# Changing an antibody Fv against an acidic face of aq_142

A glutamate partway along a helix, with more glutamates on either side, marked the centre of this site on aq_142, an uncharacterized protein from Aquifex aeolicus. Nothing was tested at the bench: the structures and binding effects were all computed.

Target: MRNKVLIVLAVIAGALILKSCGEPYSGAKETVGEFMEEIAEGEGRDAIKYLYPAYRDELAKNFKLPVQFTEMKPSEVLACVLSTMGRNIDEVEIKKAIAVNPNTANVVVKVEDKEGIEKFFSFTVVKEGDKWYIAKIEKYIPQVGR

Starting Fv: VH: QVQLQESGPGLVKPSETLSLTCTVSGFTIRGHDWHWVRQAPGKGLEWLGVITRKGRTIYNTPFTSRLTISVDTSKNQFSLKLSSVTAADTAVYYCARQERTKFSHWGQGTLVTVSS VL: EIVLTQSPDFQSVTPKEKVTITCRASQSVSTDLHWYQQKPDQSPKLLIKHAKVLRSGIPSRFSGSGSGTDFTLTINSLEAEDAATYYCQQLNKYPATFGQGTKLEIK

Here is the predicted structure of the unmutated complex.
């Protein structure tokens, strides 16, 4: 008797959770979609605003800016690099959002370049306050039939 | 998967305002560029205008005085209003998503008839 | 405004034959010219992007070529399902423009 009640409650709770969770991750998808559009259009200055501050700083270090040149801030270098990397982006498709917890999702994106070559990326997106920020970008290798 | 669906009255009287809404599903409307294109019966495709991700509207020259394109992000919709319609405005109206310089996704289209 | 002129306006074609459709732009659009297929009572479908790149899922019998002002869509070995109207399109410069269309019919 108790096991049957638990199964029924789990099914009902699962259905309610799925209906409720479908809307919370729309912000994560929006953040990734807006980020990808800005870099594809050469708007790296607008694109960096979607990056979580610590991740923005991490990425900026990777470009090895000479410290004696103060005319260009690390964030400005990052914006230029993102704009340059985005020149060959042609089509972007958000494939799915995978819940990690209520404030974190992995957003899988297919990116097609102007030559028709497809690559996939996973974006770790975190909610802080009312806004979603990109905290990590990783190459993603999709499984066959997934 | 991105889906677009036009909705609105199929019949509009001359001199009145044609009003259509495009509902976007499976994708957020925010941060992207959205277009209206129409096709008169038996005729080719005619671009009407765009609302850009920055909120700028650009209208095809013949329509600049009559056309309004707007967006409602809370409903994931964008809309067309075309004032002072005539029989020449009878057409199938499509909404479309821009990617770079091309239209990657189209709605099914909705026929609007302007009947005197 | 960039005017796109297609040729021919209409063509009746035997299955398995090669079909060539041209699009001429009044100004250079570099490689930013795109081709659409529209079947009766359907919305346009993007076939070829950036003059020559087939969109995912488009059969290899379709191909495109050109740059600048002169562009060609080719259907190698036409099939019955290819009966449709074909449009070229640019948005290199506002306003976006389409060719007048090329209607293909099967003999």
């Amino acid at each position: 008797m108790r096991n049957k009640v638990l199964i029924v409650l789990a099914v009902i709770a699962g259905a309610l959770i799925l209906k409720s969770c479908g809307e919370p991750y729309s912000g994560a998808k929006e953040t990734v979609g807006e980020f990808m559009e800005e870099i594809a259009e050469g708007e790296g200055r607008d694109a960096i605003k979607y990056l979580y501050p610590a991740y923005r700083d991490e990425l900026a270090k990777n470009f090895k800016l000479p410290v004696q040149f103060t005319e260009m801030k690390p964030s400005e270098v990052l914006a230029c690099v993102l704009s340059t990397m985005g020149r060959n982006i042609d089509e972007v498709e958000i494939k799915k959002a995978i819940a990690v917890n209520p404030n974190t999702a992995n957003v899988v994106v297919k990116v097609e370049d102007k030559e028709g070559i497809e690559k996939f990326f996973s974006f770790t997106v975190v909610k802080e306050g009312d806004k979603w920020y990109i905290a990590k970008i990783e190459k993603y290798i999709p499984q066959v039939g997934r | 998967q991105v889906q677009l669906q036009e909705s609105g009255p199929g019949l509009v009287k001359p001199s009145e305002t044609l009003s259509l809404t495009c509902t976007v599903s499976g994708f957020t409307i925010r941060g992207h560029d959205w277009h209206w294109v129409r096709q008169a019966p038996g005729k080719g495709l005619e671009w009407l205008g765009v609302i850009t991700r920055k909120g700028r509207t650009i209208y095809n020259t013949p329509f600049t005085s009559r056309l309004t394109i707007s967006v409602d992000t809370s409903k994931n919709q964008f809309s067309l209003k075309l004032s002072s319609v005539t029989a020449a405005d009878t057409a199938v109206y499509y909404c479309a998503r821009q990617e770079r310089t091309k239209f990657s996704h189209w709605g099914q289209g909705t026929l609007v008839t302007v009947s005197s | 405004e960039i005017v796109l002129t297609q040729s021919p306006d209409f063509q009746s074609v035997t299955p398995k034959e090669k079909v060539t459709i041209t699009c001429r732009a009044s100004q250079s659009v570099s490689t930013d010219l795109h081709w659409y297929q529209q079947k009766p009572d359907q919305s346009p479908k993007l076939l070829i992007k950036h003059a020559k790149v087939l969109r995912s899922g488009i059969p290899s019998r379709f191909s495109g070529s050109g740059s600048g002002t002169d562009f060609t869509l080719t259907i190698n070995s036409l099939e019955a399902e290819d009966a449709a109207t074909y449009y070229c399109q640019q948005l290199n410069k506002y306003p976006a423009t389409f060719g007048q269309g090329t209607k293909l019919e099967i003999k």

HC and LC mark the antibody's heavy and light chains, numbered sequentially rather than by an antibody scheme. Residues without a prefix belong to the target.

That glutamate was E37. In the starting model, HC R30, HC R53 and HC R100 formed salt bridges along its helix, from E30 to E41. HC K102, LC K49 and LC R55 met a second acidic patch on the strands, around D90 and E91. Each step was made on the running best, initially the starting Fv.

## Step 1: HC H32Y

HC H32Y, in CDR-H1, left predicted binding about the same and was not kept. Histidine had only grazed G33 and E37, whereas tyrosine hydrogen-bonded to the G33 backbone and rested against E37. HC R30 lost its salt bridge to E30, which may have offset the gain.

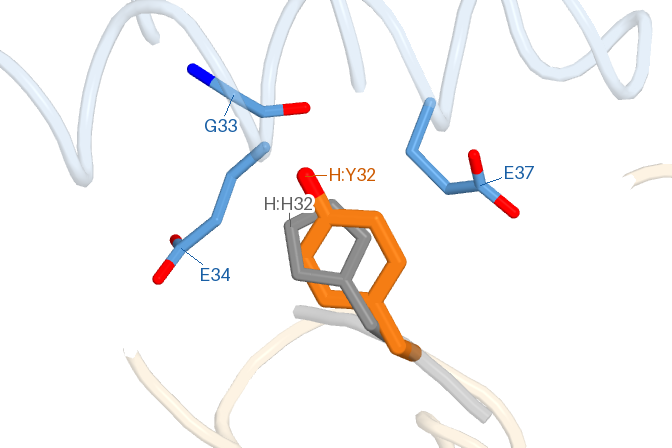
HC H32Y beside G33, E34 and E37, with the old side chain gray, the new one orange and target residues blue. Only one of the repeated predictions is pictured each time, with dashes for its possible hydrogen bonds; the description keeps to bonds found in a majority of the models.

## Step 2: HC R30Y, HC R100G, HC S104D and LC K52S

With HC R30Y, HC R100G, HC S104D and LC K52S, the Fv was expected to be a far weaker binder. The arginines had paired with E30, E34 and E41, while the other two positions had no steady contact. The variant could not be placed reliably on the target. Every change made the Fv more negative, plausibly a poor match for this surface, but none could be blamed alone.

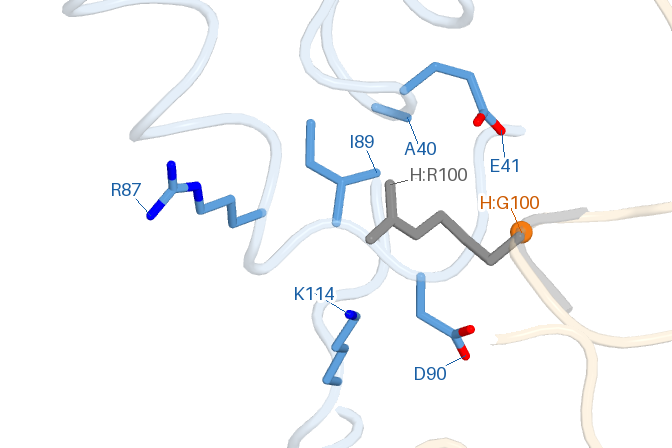
HC R100G with A40, E41, D90 and K114.

## Step 3: HC R53H

The predicted effect of HC R53H, in CDR-H2, was negative. Arginine had lain along E37, E38 and E41, forming a salt bridge with E38. Histidine, shorter and mostly uncharged, made no lasting contact, suggesting that reach or charge mattered here.

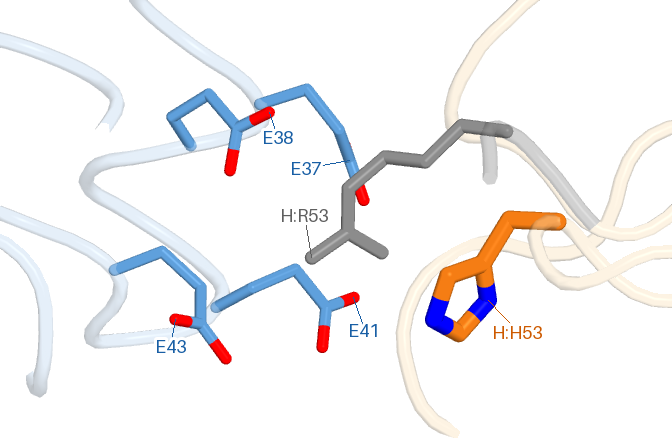
HC R53H near E37, E38, E41 and E43.

## Step 4: HC R30Y

On its own, HC R30Y was expected to give a weaker binder. This CDR-H1 arginine had bridged to E30 and E34, but tyrosine merely brushed E34 and Y50. Lost charge pairing was the likely cost, though it fell short of explaining the larger drop in step 2.

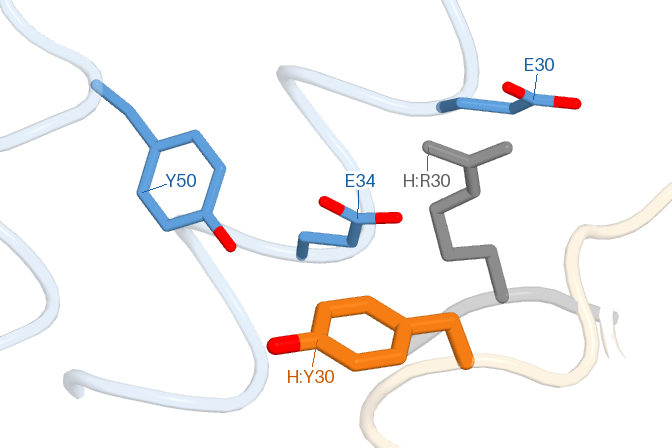
HC R30Y with E30, E34 and Y50.

## Step 5: HC H32K

HC H32K had a negative predicted effect. Lysine turned histidine's glancing contact with E37 into a salt bridge, while HC R30 stopped nestling against E34 and HC E99 against E91. The new ion pair apparently did not repay the disturbance around it.

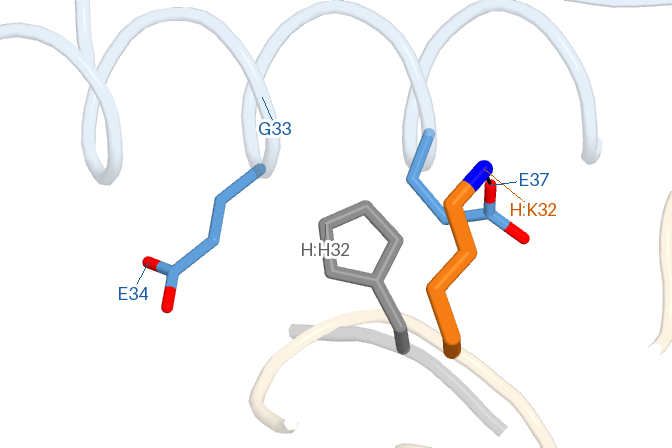
HC H32K beside G33, E34 and E37.

## Step 6: HC T28S, HC R30Y, HC R100G and HC K102Y

Combining HC T28S, HC R30Y, HC R100G and HC K102Y had a strongly negative predicted effect. The original residues had engaged both the helix (E30, E34, E41) and the strand (D90, E91), and no trustworthy pose emerged without them. Removing so much positive charge across both patches was a plausible cause.

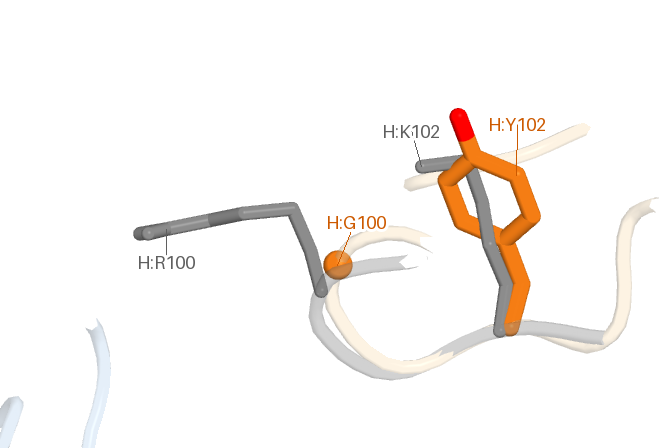
HC R100G and HC K102Y, with the old binder laid onto the new pose and no target residue close enough to draw.

## Step 7: HC R100K

HC R100K, in CDR-H3, was predicted to be roughly neutral and was not adopted. Lysine lost arginine's salt bridge to E41, but kept the hydrogen bond to the A40 backbone, added one to the G86 backbone and no longer crowded the like charge of K114. Another long cation seemed an adequate substitute.

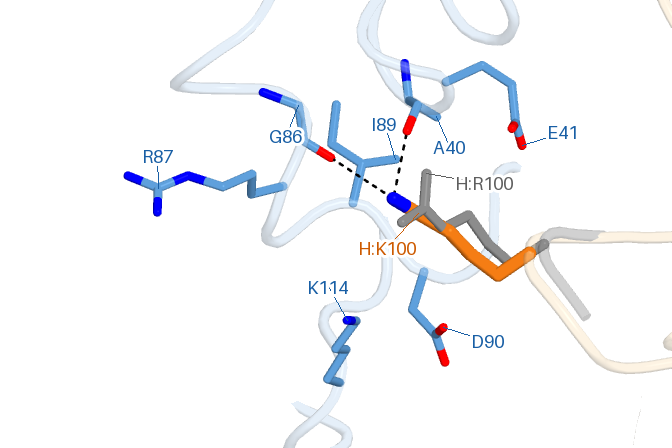
HC R100K among A40, E41, G86, D90 and K114.

## Step 8: HC K102Y

Predicted binding hardly moved with HC K102Y, so the CDR-H3 lysine stayed. Tyrosine replaced the salt bridge to D90 with a hydrogen bond and laid its ring against D90 and E91, apparently an even trade.

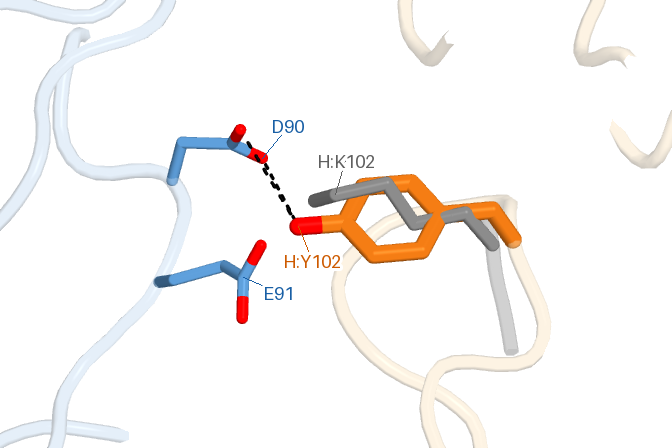
HC K102Y next to D90 and E91.

## Step 9: LC V53Q

The LC V53Q variant was expected to be a weaker binder. This CDR-L2 valine had sat against E115. Glutamine hydrogen-bonded to E112 instead, and LC H50 lost its close fit with D90 and K114. A flexible polar contact may have been worth less than the packing it displaced.

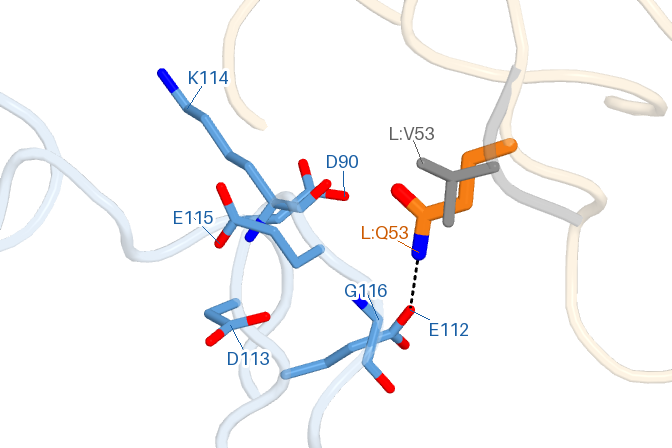
LC V53Q with D90, E112, K114 and E115.

## Step 10: HC G31F, HC H32I, HC R100G and HC K102Y

Together, HC G31F, HC H32I, HC R100G and HC K102Y had no clear predicted effect, and none was kept. In CDR-H1, faint contacts became closer ones, with phenylalanine covering E34 and E37 and isoleucine meeting E37. In CDR-H3, the salt bridges to E41 and D90 gave way to a backbone hydrogen bond from glycine to D90 and a tyrosine hydrogen bond to E91. Losing HC R100 was therefore tolerable in this setting, perhaps because the added packing compensated.

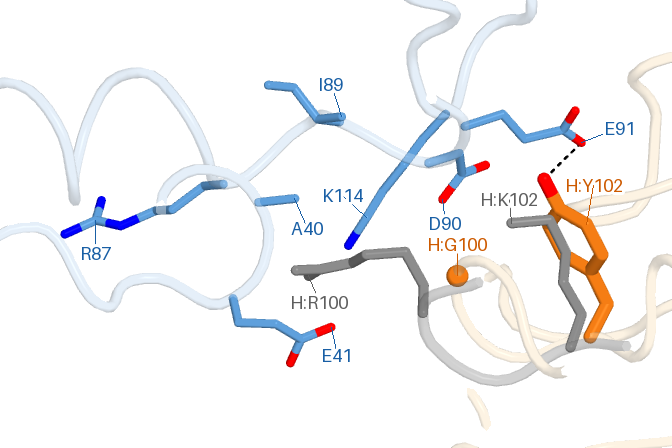
HC R100G and HC K102Y near A40, E41, D90 and E91.

## Step 11: LC R55Q

LC R55Q, in CDR-L2, was expected to bind about as well as the running best, which stayed in place. The salt bridge to E91 dwindled to a slight touch. It may have been dispensable because LC K49 also paired with E91.

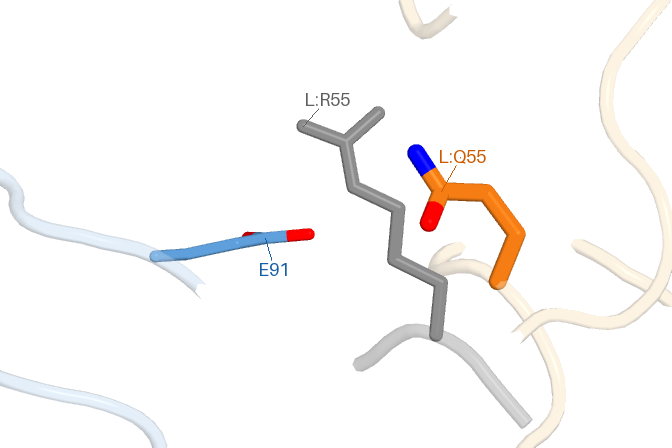
LC R55Q beside E91.

## Step 12: HC G31L

With HC G31L, the Fv was expected to be a stronger binder, and it became the running best. Glycine had scarcely reached E34 and E37, whereas leucine pressed against both. Nearby, HC F27 settled onto G33, although HC R30 lost its bridge to E30. Glutamate has a nonpolar stem beneath its charged tip, and covering those stems probably helped.

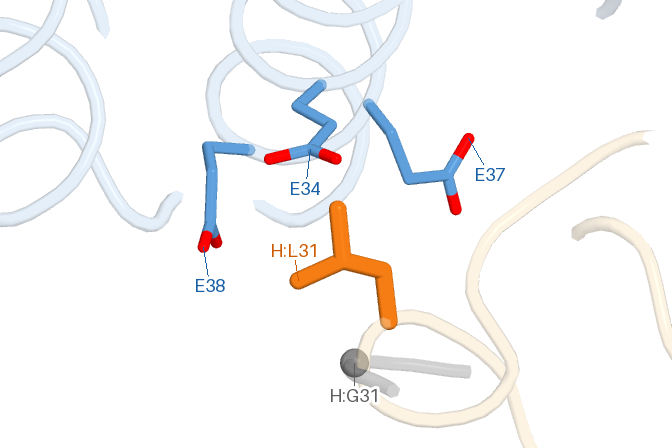
HC G31L with E34, E37 and E38, the old binder laid onto the new pose.

## Step 13: HC S104T

The predicted effect of HC S104T, in CDR-H3, was slightly negative. Threonine reached E91 where serine had made no steady contact, while HC R53 came away from E41. The contacts did not clearly explain the small loss.

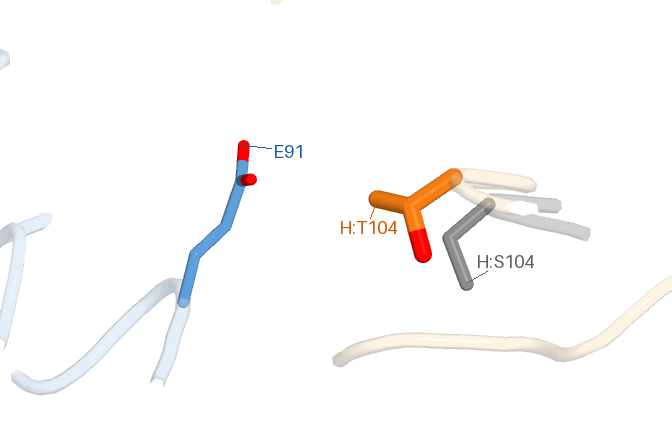
HC S104T next to E91.

## Step 14: HC T28S, HC H32Y, HC D33S and HC S104T

HC T28S, HC H32Y, HC D33S and HC S104T together had a slightly positive predicted effect, and all joined HC G31L in the running best. HC S28 hydrogen-bonded to E30, where threonine had leaned on E34. HC Y32 lay against E37 as histidine had, and HC T104 only skimmed E91.

Neither residue at HC position 33 made steady contact, but the aspartate had been near E37 in the starting model, so removing it may have eased repulsion. No variant isolated that change.

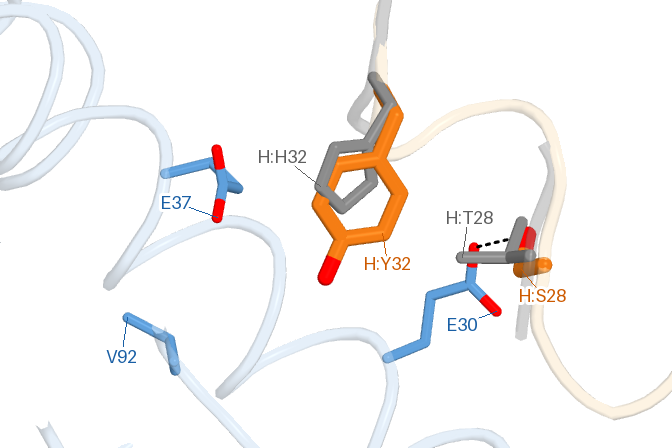
HC T28S and HC H32Y with E30, E37 and V92, the old binder laid onto the new pose.

## Step 15: HC Y32K, HC R53K, HC E99R and HC R100H

The variant carrying HC Y32K, HC R53K, HC E99R and HC R100H was expected to be a far weaker binder. HC K32 and HC R99 both paired with E37 and E41, the former partners of HC R100, while HC H100 met the I89 backbone and K114. HC K53 bridged to E41 and E43 instead of E38.

The pose shifted, however. The hydrogen bond from HC E99 to the V92 backbone disappeared, as did the HC R30 bridges to E30 and E34. New salt bridges seemed unable to make up for the lost arrangement.

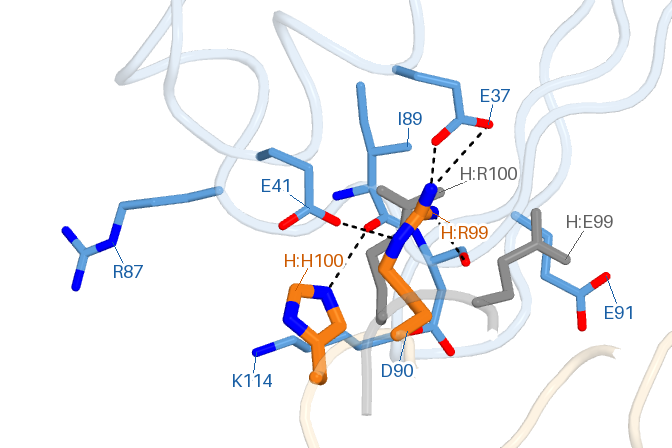
HC E99R and HC R100H among E37, E41, I89, D90 and K114.

## Step 16: HC R100V

For HC R100V, the predicted effect was strongly negative. In the running best, arginine had tied the two patches together, pairing with E37 and E41 and hydrogen-bonding to the D90 backbone. Valine only rested against D90. Since lysine had been tolerated, and glycine only alongside added packing, the likely problem was losing a long cation without compensation.

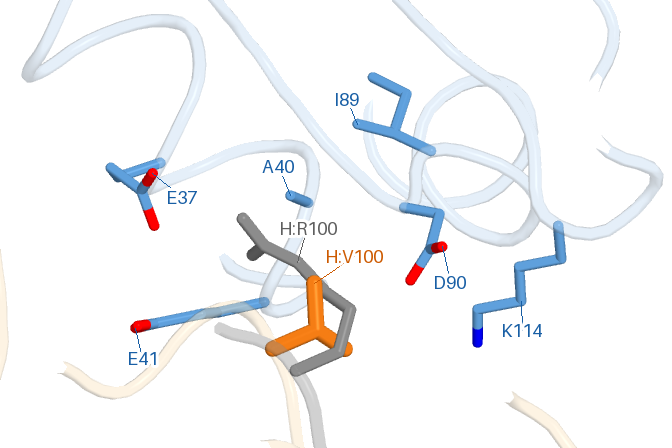
HC R100V with E37, A40, E41 and D90.

## Step 17: HC I58N

HC I58N made no real difference to predicted binding and was not carried forward. Neither side chain at this CDR-H2 position steadily touched the target, which fitted the neutral result.

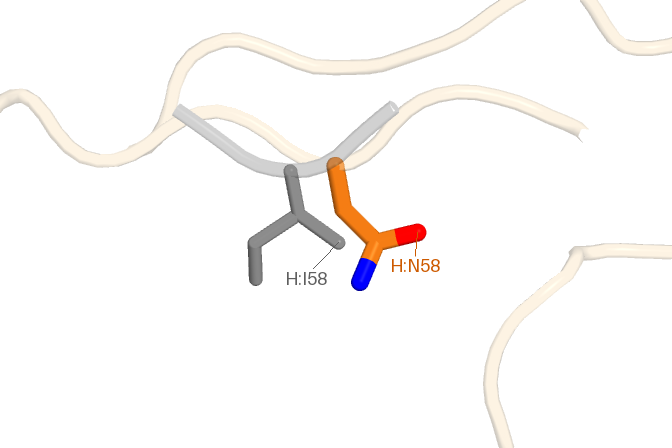
HC I58N, with no target residue close enough to draw.

## Step 18: HC L31K

HC L31K was expected to yield a slightly stronger binder and became the running best. Leucine had been touching G33 and E34. Lysine stretched along E34, E37 and E38 and formed a salt bridge with E38, although HC K54 lost its own bridge there. Its hydrocarbon stem probably preserved the packing while its tip added a matching charge.

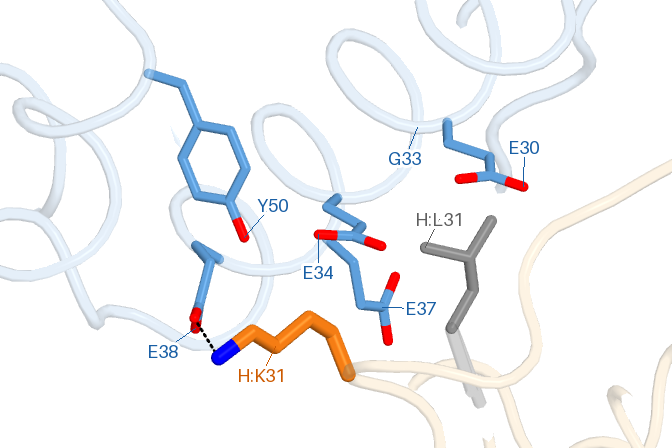
HC L31K beside G33, E34, E37 and E38.

## The resulting Fv

The overall best came from step 18 and carried HC T28S, HC G31K, HC H32Y, HC D33S and HC S104T, with the light chain unchanged. It was expected to be a far stronger binder than the start, and its modelled interface was moderately confident.

Final Fv: VH: QVQLQESGPGLVKPSETLSLTCTVSGFSIRKYSWHWVRQAPGKGLEWLGVITRKGRTIYNTPFTSRLTISVDTSKNQFSLKLSSVTAADTAVYYCARQERTKFTHWGQGTLVTVSS VL: EIVLTQSPDFQSVTPKEKVTITCRASQSVSTDLHWYQQKPDQSPKLLIKHAKVLRSGIPSRFSGSGSGTDFTLTINSLEAEDAATYYCQQLNKYPATFGQGTKLEIK

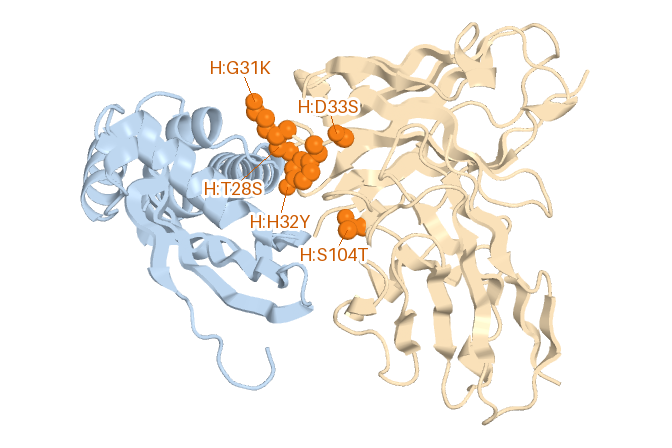
The whole final complex, with the target pale blue, the binder pale orange and side chains that differ from the start as orange spheres.

## What this target wants from a binder

The predictions favored long, positive side chains at particular places along the acidic helix: HC R30 at E34, HC R53 at E38, and HC R100 between E37, E41 and the D90 backbone, where lysine also served on the starting Fv. At HC position 31, they favored a side chain able to lie along the glutamate stems, with leucine ahead of glycine and lysine slightly ahead again. HC position 32 accepted histidine or tyrosine.

On the strand side, LC K49, LC H50 and HC K102 held the region around D90 and E91. The first two were never varied, and the last tolerated tyrosine. Compact LC V53 was preferred to glutamine beside E115, while the charge of LC R55 appeared optional.

The predictions argued against stripping several positive charges from both ends of the helix contact at once, and against HC R30Y, HC R53H or HC R100V alone. They also argued against adding cations indiscriminately: lysine at HC position 32 gained a salt bridge yet was expected to weaken binding. Even on this acidic surface, positive charge seemed to help only where it fitted the surrounding packing.